The target is a DUF2249 domain-containing protein from Hyphomicrobiales.

Target sequence: MTPIAAETERVIDIKDIDPRHRHMIIQQLVAHLAPGASLQLVVDHDPKPLRFQLEAKHGAHCQWTYLEQGPDIWRVRLQL

Starting nanobody: QVQLVESGGGPVEAGGSLRLSCAASGRTLDNYDIAWFRQAPGKEREFLSVLDWSDGSTSIADSVKGRFTMSRDPAKITVYLQMNGLKPEDTAVYYCAAVLKEEADDWDNTDEWVDWGQGTQVTVSS

Every structure and every verdict on binding here comes from prediction, and none from measurement.

## Variant 1: position 52

We alter the binder by putting lysine in place of Asp52, in CDR2, counting sequentially along the chain. Its predicted grip on the target loosens. The aspartate rests against the target's Phe52, whereas the lysine finds no lasting partner. Other contacts shift too: the binder's Glu102 and Asp105 make new ones, but its Val50 leaves Phe52, and backbone hydrogen bonds to target Gln53 and His23 disappear. The starting design remains our template, the best so far, on which each change is made.

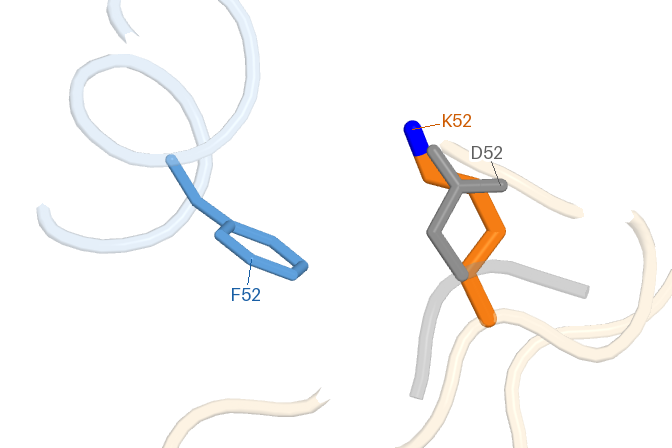
Lysine (orange) in place of Asp52 (gray), with the target's Phe52 in blue. These views use one predicted model apiece and draw its polar contacts as dashes; the text goes by what most predictions agree on, which may be fewer bonds.

## Variant 2: position 101

If we put proline in place of Lys101, in CDR3, the binder is predicted to bind far less strongly. The lysine's backbone hydrogen-bonds to target Gln53, while the proline variant cannot be placed on the target with confidence. Proline restricts the backbone and lacks an amide hydrogen, so it may upset the loop's shape. We keep the lysine.

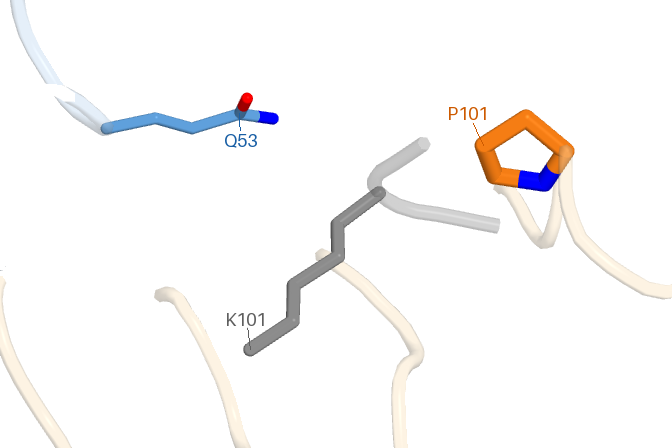
Proline in place of Lys101, laid onto the template's pose, with target Gln53.

## Variant 3: position 59

With threonine in place of Ser59, in CDR2, the binder is expected to bind much less tightly. Serine lies against the target's Phe52, and with threonine no convincing binding arrangement emerges. Just one methyl group has been added, so perhaps a branch this close to the backbone is hard to accommodate. Serine stays.

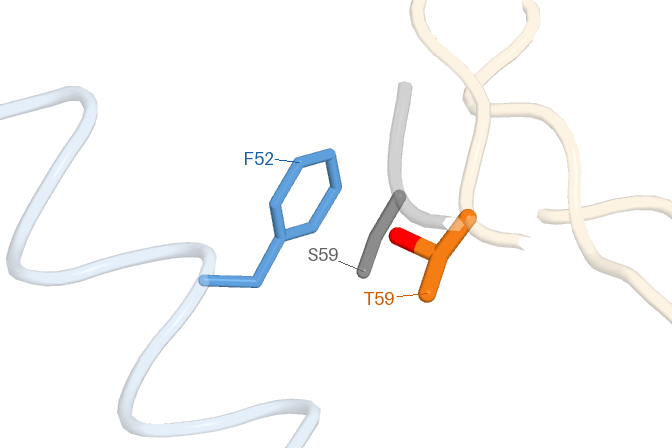
Threonine in place of Ser59, with target Phe52.

## Variant 4: position 107

Now the binder receives asparagine in place of Trp107, in CDR3, and its modelled grip is greatly loosened. The tryptophan's broad ring system lies against Lys48, Pro49 and Phe52 on a target helix. A small, polar amide probably cannot cover that surface, and the variant has no reliable placement. We leave the template alone.

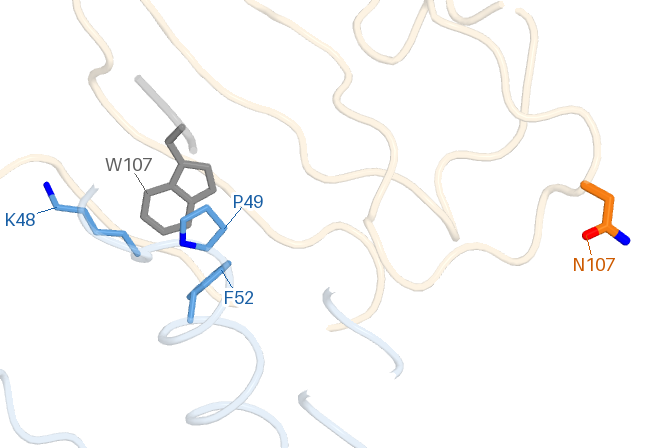
Asparagine in place of Trp107, laid onto the template's pose, with target Lys48, Pro49 and Phe52.

## Variant 5: position 105

If the binder carries serine in place of Asp105, also in CDR3, it is predicted to bind far less strongly. The aspartate forms a salt bridge with target Arg22 and hydrogen-bonds to target His45 through both backbone and side chain. Serine is shorter and uncharged, which may explain why no dependable complex is found. We retain the aspartate.

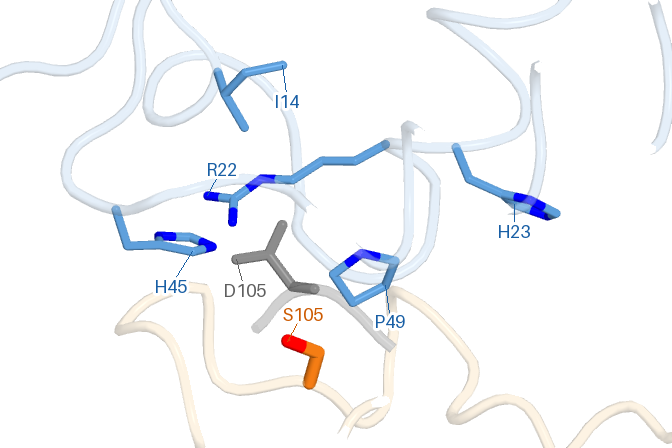
Serine in place of Asp105, with target Ile14, Arg22, His23, His45 and Pro49.

## Variant 6: position 106

With tryptophan in place of Asp106, next door, we expect much weaker binding. The aspartate sits against the target's His45, and once it is replaced, the binder's position becomes uncertain. The large ring may crowd this stretch of CDR3, or the loop may need aspartate to hold its shape. We drop the change.

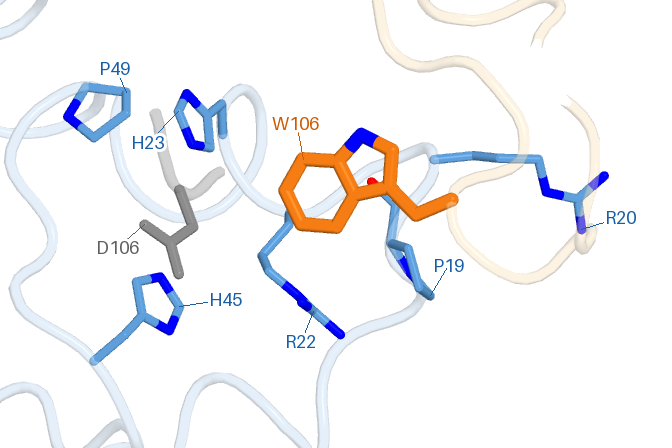
Tryptophan in place of Asp106, laid onto the template's pose, with target Pro19, Arg20, Arg22, His23, His45 and Pro49.

## Variant 7: position 33

In CDR1, we put tyrosine in place of Asp33, and the predicted grip tightens. Aspartate only grazes target Gln53. Tyrosine hydrogen-bonds to it and also leans on target Phe52, so an aromatic ring with a polar tip seems well matched to this pair.

Elsewhere, the binder's Asp108 comes against target Lys48 and near the like-charged target Asp46. Binder Val50 and Ser57 ease away from Phe52, and Lys101 loses its backbone bond to Gln53, so those contacts appear dispensable. This variant becomes the template.

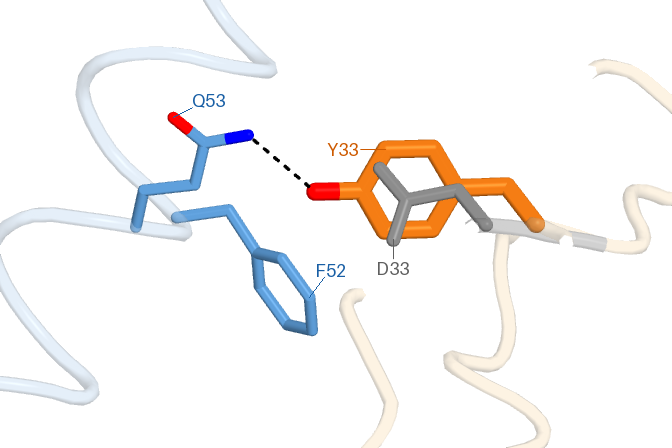
Tyrosine in place of Asp33, with target Phe52 and Gln53.

## Variant 8: position 107

If we give this new template isoleucine in place of Trp107, it is predicted to bind far less strongly. Where tryptophan spans target Lys48, Pro49 and Phe52, isoleucine yields no trustworthy fit. Being hydrophobic is apparently not enough without the wide, flat ring. Tryptophan stays.

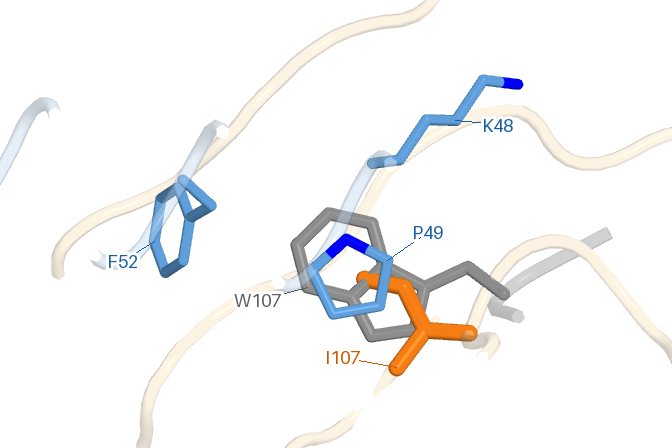
Isoleucine in place of Trp107, laid onto the template's pose, with target Lys48, Pro49 and Phe52.

## Variant 9: position 107

With arginine in place of Trp107, the binder is expected to bind much less tightly, and again we cannot say where it sits. Arginine offers length and a flat end, but it would bring positive charge near the target's Lys48 and probably cannot reproduce tryptophan's nonpolar contact with Pro49 and Phe52. The template stands.

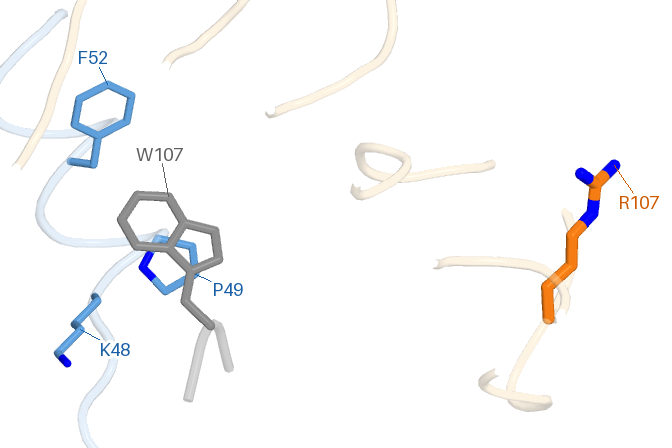
Arginine in place of Trp107, laid onto the template's pose, with target Lys48, Pro49 and Phe52.

## Variant 10: position 105

Here the change is leucine in place of Asp105, and the computed grip loosens. Leucine keeps the backbone bond to target His45 and settles against target Pro19 and His23. However, the salt bridge to Arg22 and the side-chain bond to His45 are gone, and binder Asp108 slips off target Lys48. The new packing seems not to repay those losses, so aspartate remains.

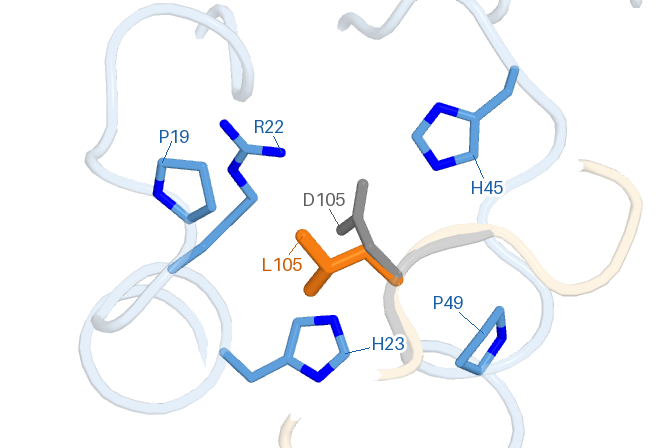
Leucine in place of Asp105, with target Pro19, Arg22, His23, His45 and Pro49.

## Variant 11: position 57

If we put arginine in place of Ser57, in CDR2, the binder is predicted to bind more strongly. Serine hardly reaches the target's Phe52. Arginine lies along both Phe52 and target Ala56, and hydrogen-bonds to the Phe52 backbone. The benefit plausibly comes from a long side chain that supplies packing surface as well as hydrogen-bond donors. Arg57 joins Tyr33 in the template.

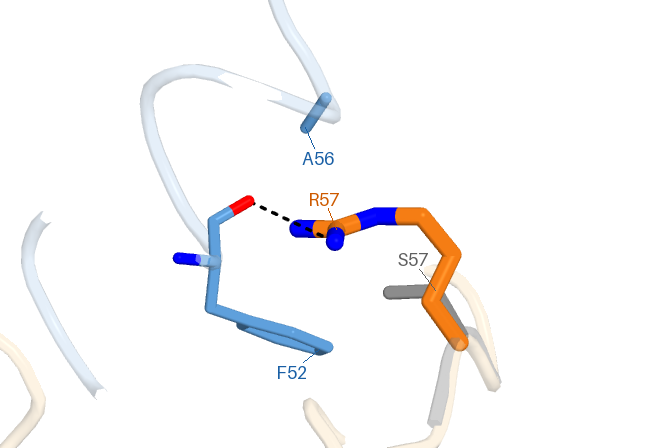
Arginine in place of Ser57, with target Phe52 and Ala56.

## Variant 12: position 108

With asparagine in place of Asp108, in CDR3, expected binding is far weaker. In the current template, this aspartate sits near the target's negative Asp46 but also forms a salt bridge with target Lys48. Neutral asparagine holds on to neither. Binder Asp52 also leaves target Phe52, although binder Lys101 regains its backbone bond to target Gln53. The salt bridge appears to be worth more than any relief from repulsion, and we keep Asp108.

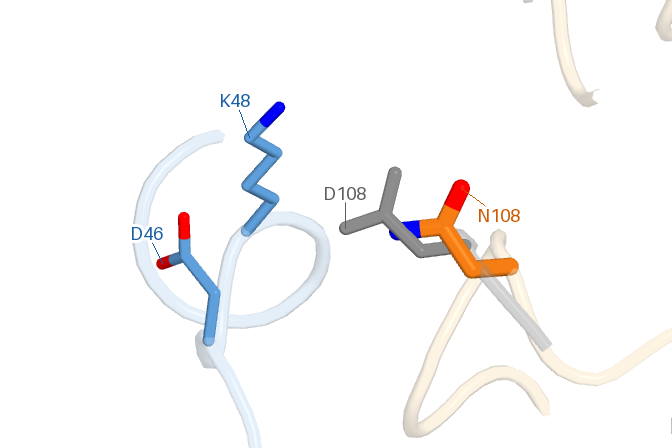
Asparagine in place of Asp108, with target Asp46 and Lys48.

## Variant 13: position 59

We alter the template with leucine in place of Ser59, and its predicted hold weakens. Both residues touch target Phe52, so the contacts do not explain the difference. Taken with the threonine variant, this suggests a preference for a small side chain. We stay with serine.

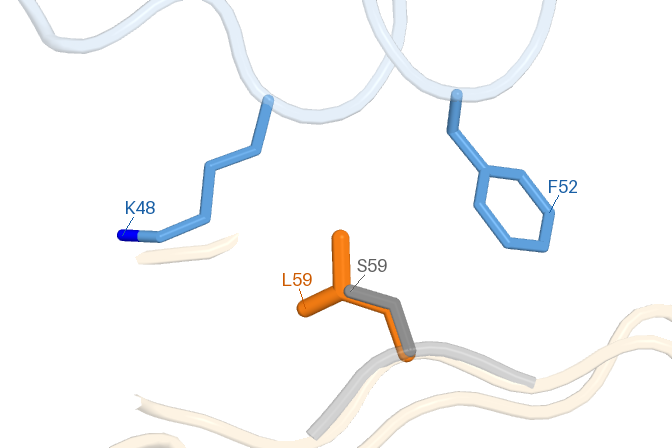
Leucine in place of Ser59, with target Lys48 and Phe52.

## Variant 14: position 100

If the binder has arginine in place of Leu100, in CDR3, it is predicted to bind about as strongly as before. Neither side chain makes sustained contact with the target, which probably explains why such different chemistry matters so little. The change is not carried forward.

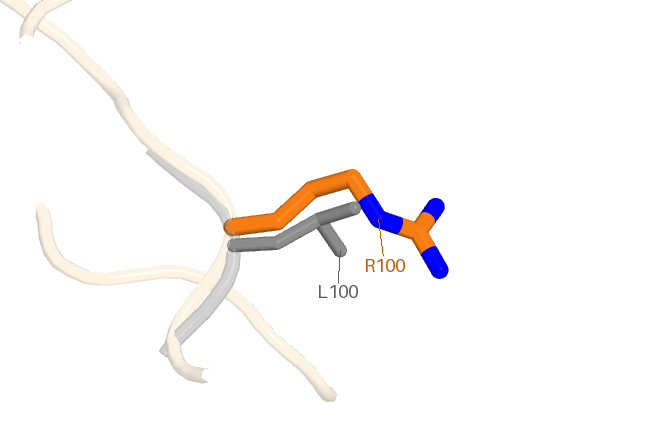
Arginine in place of Leu100, with no target residue close enough to be drawn.

## Variant 15: position 107

With glutamine in place of Trp107, the binder is expected to bind far less tightly. Tryptophan's contacts with target Lys48, Pro49 and Phe52 give way to a complex with no well-defined arrangement. Glutamine reaches farther than asparagine, but like every replacement tried here it lacks an aromatic face, the likely common cause. We keep tryptophan.

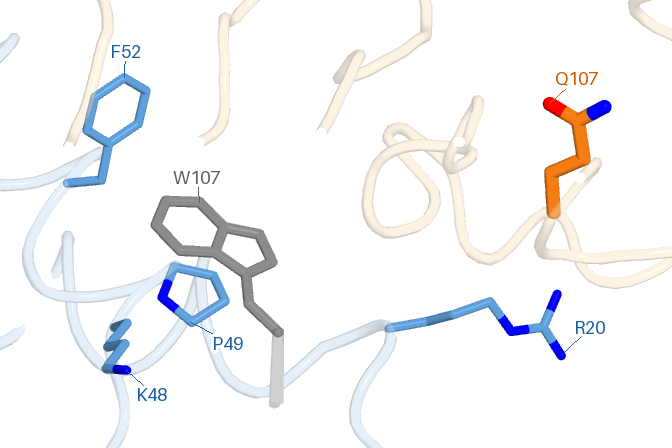
Glutamine in place of Trp107, laid onto the template's pose, with target Arg20, Lys48, Pro49 and Phe52.

## Variant 16: position 33

The binder takes histidine in place of Tyr33, and its modelled grip loosens. Histidine still meets target Phe52 but loses the hydrogen bond to target Gln53, presumably because it lacks tyrosine's reach. Binder Asp108 is no longer close to the like-charged target Asp46, yet that does not appear to compensate. Tyrosine stays.

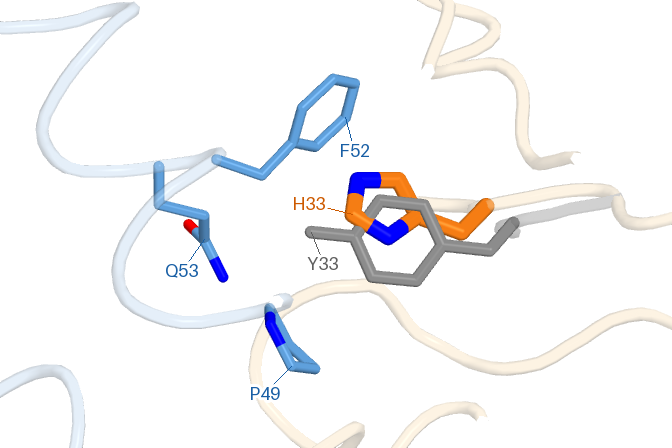
Histidine in place of Tyr33, with target Pro49, Phe52 and Gln53.

## What this target wants

The best design overall has tyrosine in place of Asp33 and arginine in place of Ser57. It is predicted to bind far better than the starting nanobody, with moderate confidence in the modelled interface.

Final sequence: QVQLVESGGGPVEAGGSLRLSCAASGRTLDNYYIAWFRQAPGKEREFLSVLDWSDGRTSIADSVKGRFTMSRDPAKITVYLQMNGLKPEDTAVYYCAAVLKEEADDWDNTDEWVDWGQGTQVTVSS

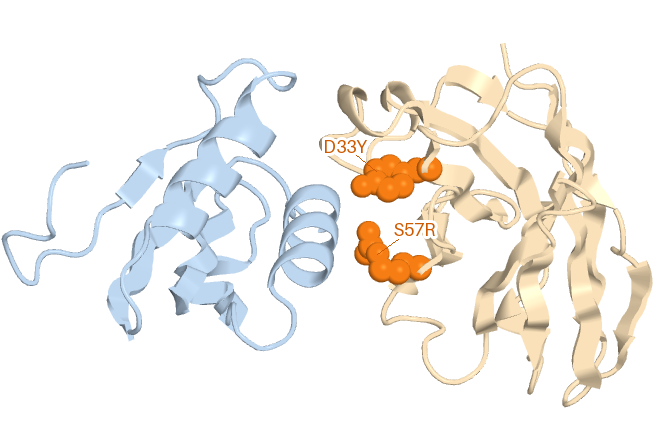
The final complex, with the target pale blue, the binder pale orange, and the binder's changed side chains, Tyr33 and Arg57, as orange spheres.

The predictions favor a binder that surrounds the target's Phe52. On the binder, that means a broad tryptophan at 107, also covering target Lys48 and Pro49, a tyrosine at 33 that reaches target Gln53, and a long arginine at 57 that bonds to the helix backbone and touches target Ala56. Aspartate at 52 and a small serine at 59 complete the enclosure.

They also favor keeping the aspartates around that tryptophan in CDR3. Asp105 pairs with target Arg22 and bonds to target His45, Asp106 rests on the same histidine, and Asp108 pairs with target Lys48 despite a nearby negative charge.

On these predictions, we should avoid giving up the binder's ring at 107, neutralizing 105 or 108, adding bulk at 59 or 106, reversing the charge at 52, shortening the reach at 33, or putting proline at 101.